The target, a DUF3224 domain-containing protein from Massilia glaciei: MRVSGTFTITMKPIAPAEHAGRTAIGRISLDKQYQGALSASGKGEMMTAVTDTKGSAAYVALERITGTLAGRKGSFVVQHAGTMSAAKEKLSVVIVPDSGTEQLSGISGTLAIKIDDGQHVYVFDYLLPAPH

The starting design, an 86-residue minibinder: RRRRIRFRLELPDDLVVDIEVDYDDDDFDDVSVAVIVNRPVQPEIRIDNNEIEFTITDGDETYDVVFVLGRGRDPFLVLVRRRRRR

The site lies mostly on the target's strands. The binder's first strand pairs with the target backbone at I9 and M11 and runs past its P13, I115 and H120. The binder's seventh strand covers a largely nonpolar surface that includes the target's A24, V50, Y59 and M84. Nearby, acidic binder residues meet the target's K54, and a binder loop reaches the target's E89 and L91. Every structure and binding change described here is a computational prediction, not an experimental observation.

What does F76Y do in the binder's seventh strand? It is predicted to impair binding. The phenylalanine rests against the target's Y59 and M84, whereas the tyrosine lies against the target's M11, I115 and H120 and forms a hydrogen bond with the histidine. The binder's R81 also loses its hold on the target's H19. The new hydrogen bond apparently does not repay the rearrangement.

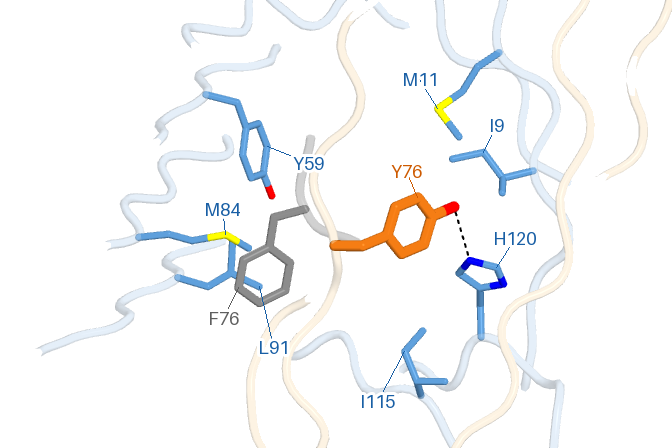
F76Y, with the old side chain in gray, the new one in orange, and target residues including M11, Y59, M84 and H120 in blue. Each close-up shows one of several predicted models, with close polar atoms joined by dashes; the text counts only contacts that most of the models share.

How does L9P fare in the first strand? This candidate ranks far lower than the starting design. The leucine sits against the target's M11, and with proline the complex can no longer be placed reliably. Proline lacks a backbone NH and fits strands poorly, so it may disturb the pairing as well as remove a nonpolar contact.

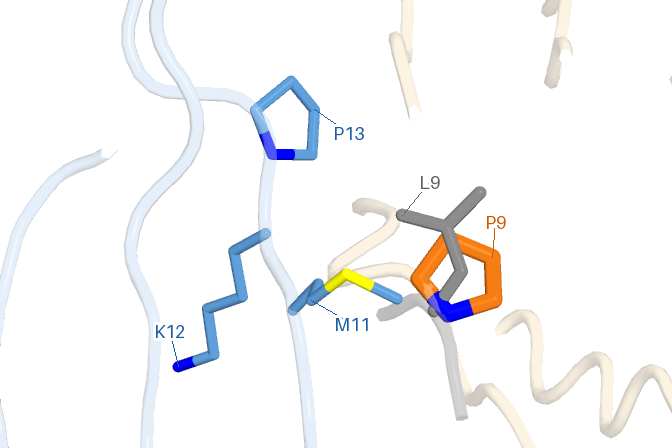
L9P, laid onto the earlier design's pose, beside the target's M11, K12 and P13.

What about L9Q at the same position? It scores far below the running best. Again, no dependable binding arrangement emerges. Glutamine suits a strand backbone but puts a polar amide where leucine meets the target's M11. Taken together, the two substitutions suggest that the hydrophobic side chain itself matters.

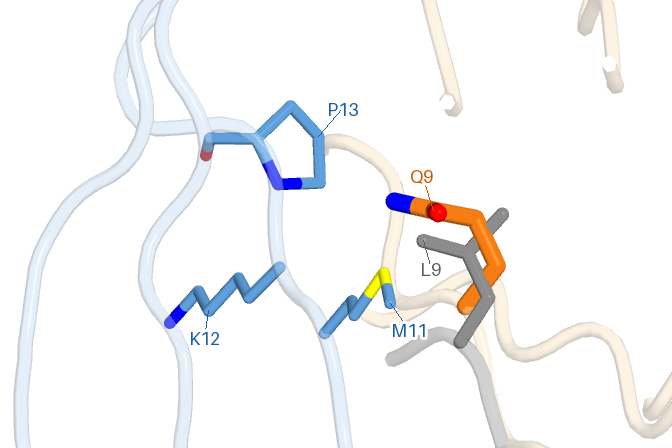
L9Q near the target's M11, K12 and P13.

What happens when R6I, R8G and R71Q are combined? The set is predicted to be harmful. All three binder positions keep their backbone hydrogen bonds: 6 with the target's H120, 8 with its I9 and M11, and 71 with its E89. Glycine, however, gives up the arginine's contact with the target's T10 and may loosen the strand, while the binder's R81 lets go of the target's H19. No single mutation can be blamed.

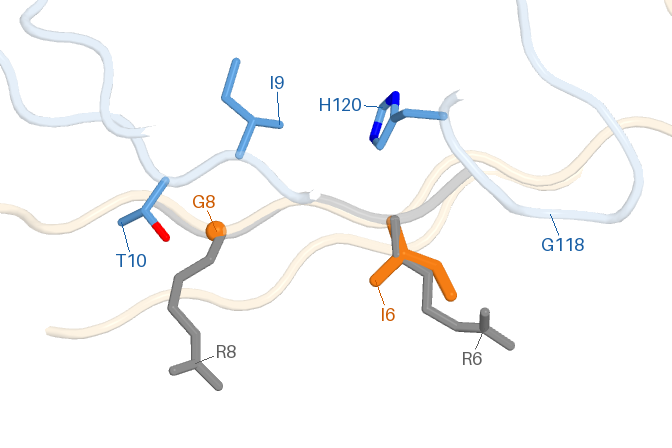
R8G and R6I with the target's I9, T10, G118 and H120.

How do F7I, G70R and V80W perform together? They rank far lower than the running best. Originally, the binder's F7 touches the target's M11, its G70 grazes the target's M84 and E89, and its V80 leans on the target's P13. The mutant has no trustworthy pose to compare. Losing an aromatic ring, replacing a flexible loop glycine or crowding in a tryptophan could each be responsible.

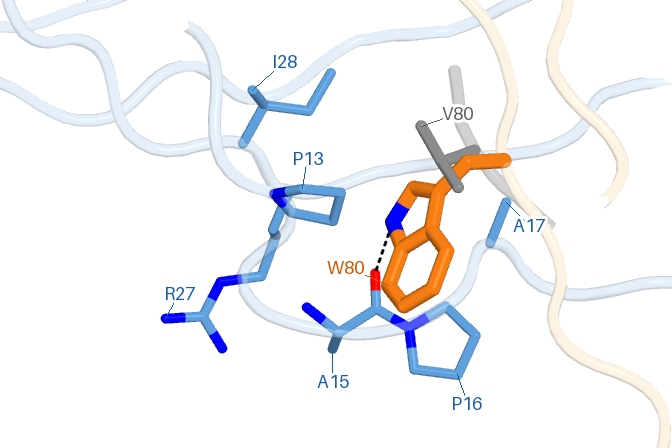
V80W among the target's P13, A15, P16, A17, R27 and I28.

What is the effect of F67L in the sixth strand? It is predicted to be harmless, with no gain either, and is not carried forward. The phenylalanine reaches the target's M11, while leucine makes no consistent contact. The binder's F76 now touches that methionine, which may compensate for the smaller side chain.

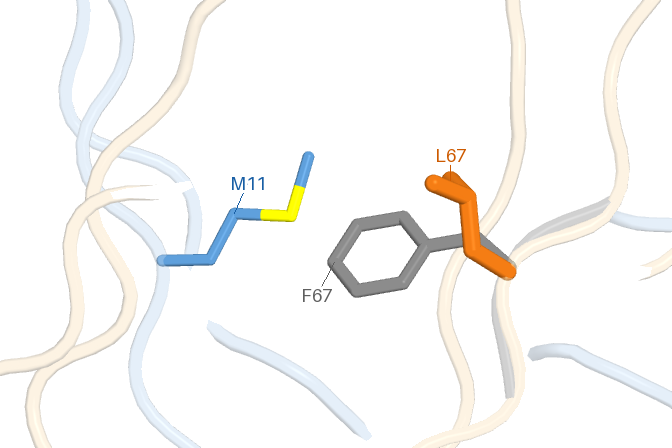
F67L beside the target's M11.

Where does a candidate with F67M, V68T and F76Y land? It scores below the running best. The binder's M67 loses the contact with the target's M11, and its T68 touches the target's G55 and M84 as valine does. Y76 again trades the target's Y59 and M84 for M11, I115 and a hydrogen bond to H120. Since F76Y ranks lower on its own, it is a plausible cause, though the other mutations may contribute.

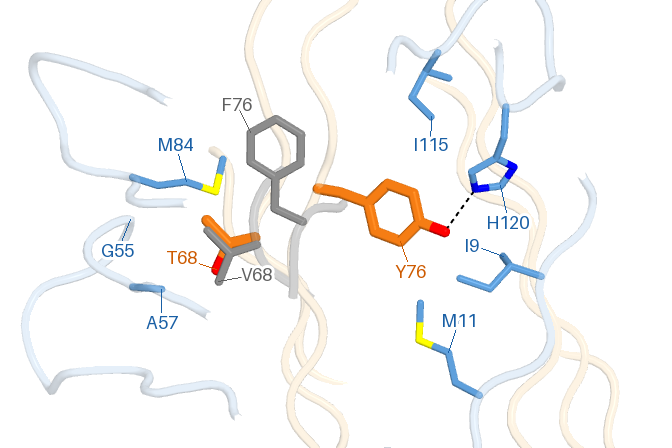
F76Y and V68T with target residues including M11, G55, M84, I115 and H120.

What comes of introducing R3F, I5Y and E53Y at once? Binding is predicted to be severely impaired. In the starting design, the binder's R3 donates a hydrogen bond to the backbone of the target's I115, its I5 nestles against that same residue, and its E53 forms a salt bridge with the target's K54. The three aromatic replacements leave the pose uncertain. Lost charges and added bulk are both possible explanations.

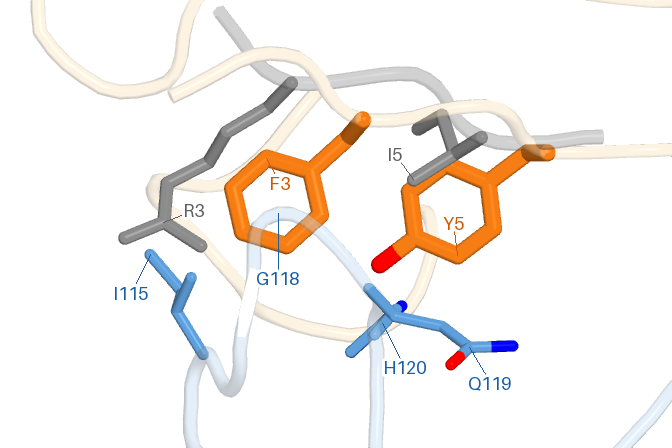
I5Y and R3F near the target's I115, G118, Q119 and H120.

How does I5L compare, in the first strand? It ranks about level with the running best, which stays in place. Leucine meets the target's I115 just as isoleucine does, so this contact seems to accept either branching pattern in an aliphatic side chain of this size.

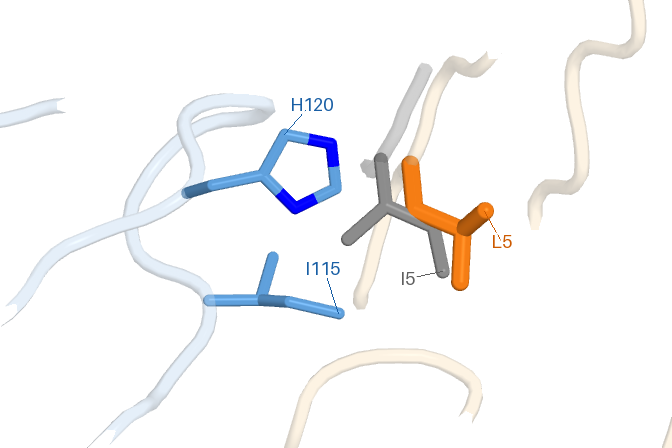
I5L next to the target's I115 and H120.

What does L69D do in the sixth strand? The mutation is predicted to be neutral and is not kept. Leucine only brushes the target's M84, and aspartate has no persistent partner. The binder's R71 loses its backbone hydrogen bond to the target's E89, while its D74 gains contact with the target's L91. Position 69 is probably peripheral enough to tolerate a charge.

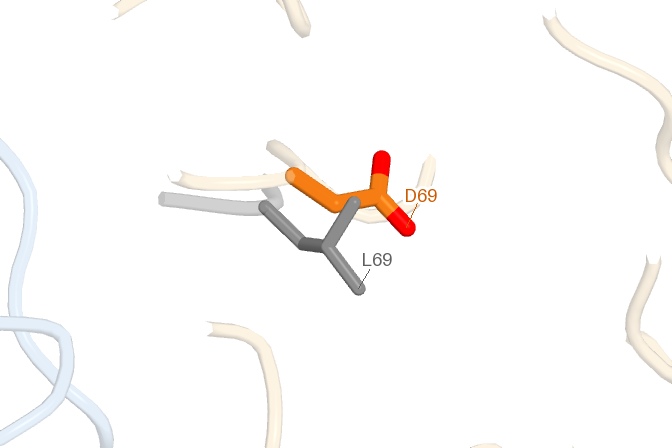
L69D, with no target residue close enough to be drawn.

And R73K, in the loop before the seventh strand? It is predicted to improve binding, and this candidate becomes the running best. Arginine lies against the target's L91, whereas lysine only skims the target's L91, I113 and K114. The positive charge is retained on a slimmer side chain, but the contacts do not explain the gain.

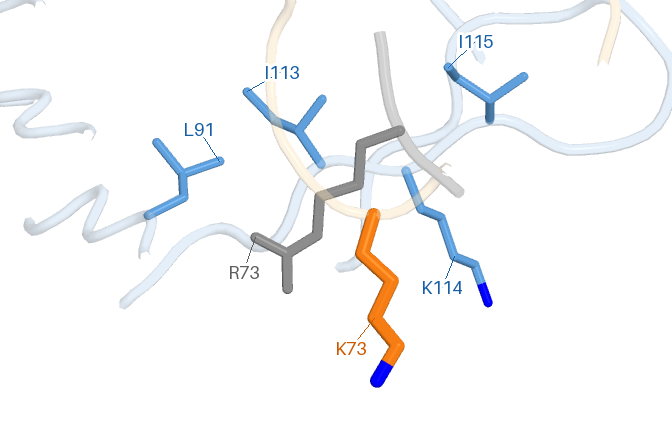
R73K with the target's L91, I113, K114 and I115.

What does P75L do in the same loop? It scores about the same as the running best, so R73K remains the only mutation kept. Proline touches the target's Y59 and L91, and leucine extends that contact to the target's G82, M84 and E89. Meanwhile, the binder's G72 loses its backbone hydrogen bond with the target's I115, and its V78 leaves the target's I28. These losses may cancel the wider coverage.

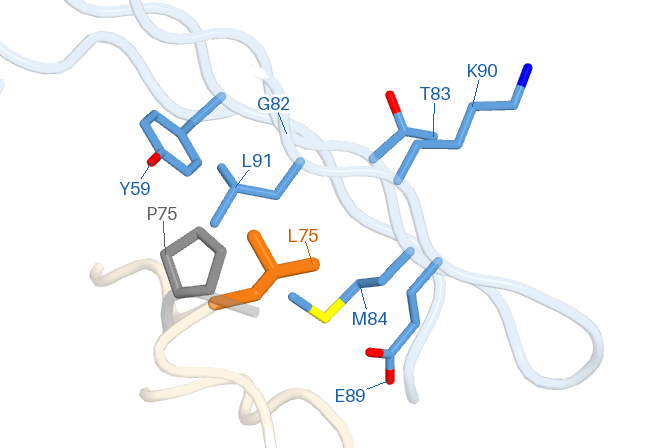
P75L among target residues including Y59, G82, M84, E89 and L91.

How does P75R fare instead? This candidate ranks lower than the running best. Arginine retains contact with the target's L91 but not its Y59. The binder's G72 and V78 lose the same contacts as with leucine, this time without wider coverage at position 75. A charged side chain seems less suited to this largely nonpolar patch.

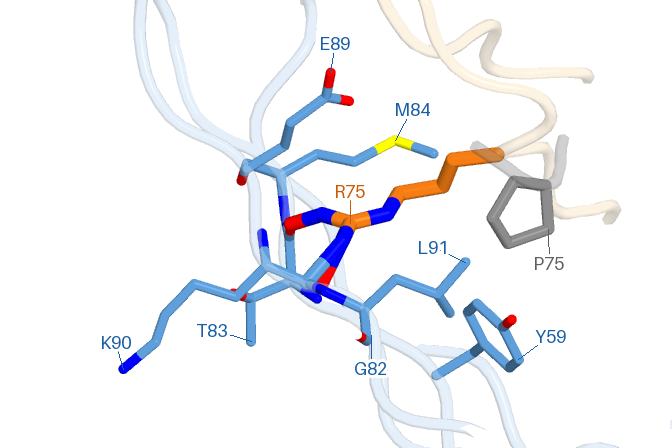
P75R facing target residues including Y59, M84, E89 and L91.

What results from combining R4Y, F76Y and L79Q? The combination is predicted to be harmful. The binder's Y4 still touches the target's G118 but loses the backbone hydrogen bond to it. Position 76 shifts from the target's I115 to its M11 and H120, again with a hydrogen bond to the histidine. Q79 keeps leucine's contacts with the target's A17, A24 and V50, adding hydrogen bonds to its A24 and T48. The binder's R6 also loses its backbone bond to the target's H120. Weaker backbone anchoring may outweigh the new polar contacts, though these mutations cannot be separated.

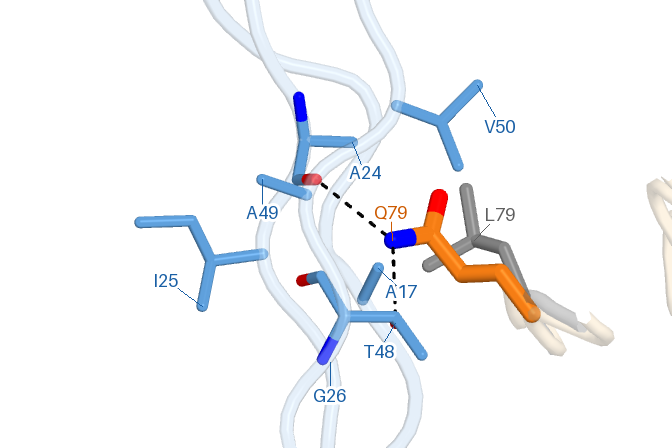
L79Q with target residues including A17, A24, T48 and V50.

What is the effect of L11S in the first strand? It scores far below the running best. Leucine covers the target's P13, and with serine no reliable pose is found. A small polar side chain probably cannot replace that hydrophobic contact with the proline ring.

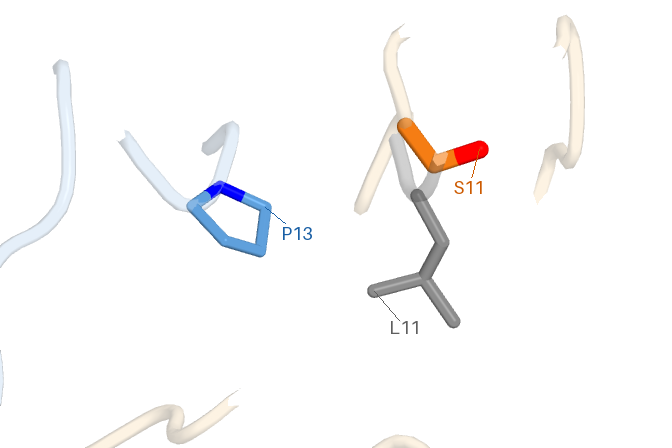
L11S beside the target's P13.

How do D48E, E51Q and P75L perform as a group? They are predicted to improve binding greatly, and all three join R73K in the running best. The binder's E48 touches the target's K54, as aspartate does. Its Q51 gives up the salt bridge with that lysine but lies against it and keeps the hydrogen bond to the backbone of the target's G55.

L75 contacts the target's M84 and L91, where proline meets Y59 and L91. The binder's G72 switches its backbone hydrogen bond from the target's I115 to E89, while its K73 and F76 gain contacts with the target's I115 and I9, respectively. Because P75L alone is neutral, the gain presumably needs one or both of the other mutations, perhaps acting together with it.

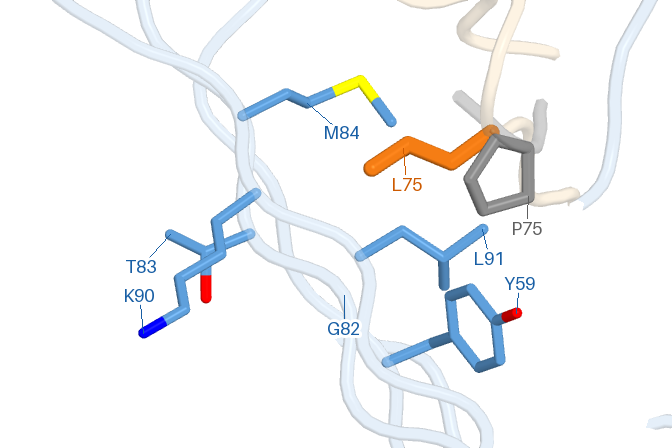
P75L with target residues including Y59, M84 and L91.

What happens with I52V, D74G and L79Q? This candidate ranks lower than the running best and is set aside. Binder position 52 has no lasting target contact with either residue, and position 74 remains at the fringe, near the target's I113 and K114. Q79 again forms hydrogen bonds with the target's A24 and T48, but loses leucine's contact with its I25. The binder's K73 also leaves the target's I115. Glutamine may suit this nonpolar pocket poorly, although L79Q is never tested alone.

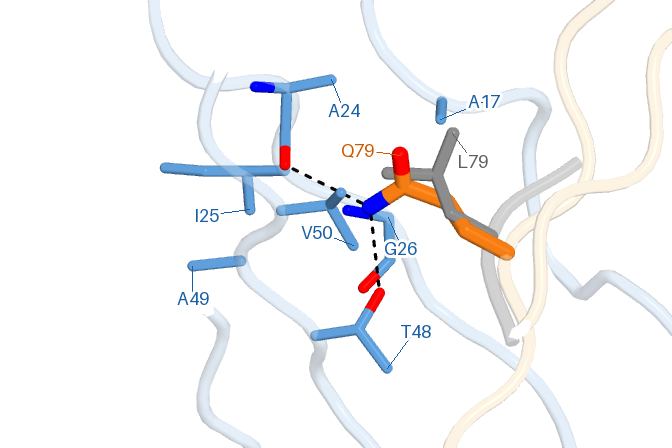
L79Q among target residues including A24, I25, T48 and V50.

The best design overall carries D48E, E51Q, R73K and P75L, ranks far higher than the start, and has a confidently predicted interface.

Its sequence is: RRRRIRFRLELPDDLVVDIEVDYDDDDFDDVSVAVIVNRPVQPEIRIENNQIEFTITDGDETYDVVFVLGRGKDLFLVLVRRRRRR

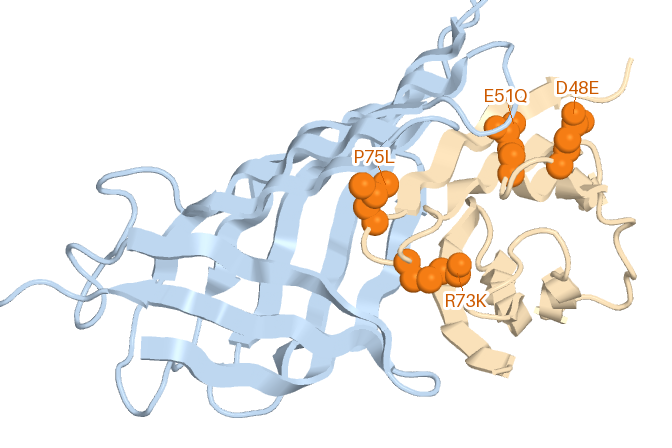
The whole final complex, with the target in pale blue, the binder in pale orange, and side chains that differ from the start as orange spheres.

For this target, the predictions favor a binder whose first strand makes backbone hydrogen bonds with the target's M11, G118 and H120 and presents hydrophobic side chains. The clearest needs are leucine at binder position 9, against the target's M11, and at 11, against its P13. Position 5 accepts isoleucine or leucine beside the target's I115.

The predictions also favor a nonpolar seventh strand, with phenylalanine at binder position 76 and the aliphatic L77, V78, L79 and V80 covering the target's Y59, I28, V50 and P13. The preceding loop does best with lysine at 73 and leucine at 75, the latter in combination with the binder's E48 and Q51. Those two polar residues join the binder's E53 around the target's K54. Binder positions 67 and 69 appear more forgiving.

The changes to avoid are proline or glutamine at binder position 9, serine at 11, arginine at 75 and tyrosine at 76, with weaker evidence against glutamine at 79. In these predictions, preserving hydrophobic contacts and backbone pairing serves a design better than adding side-chain hydrogen bonds.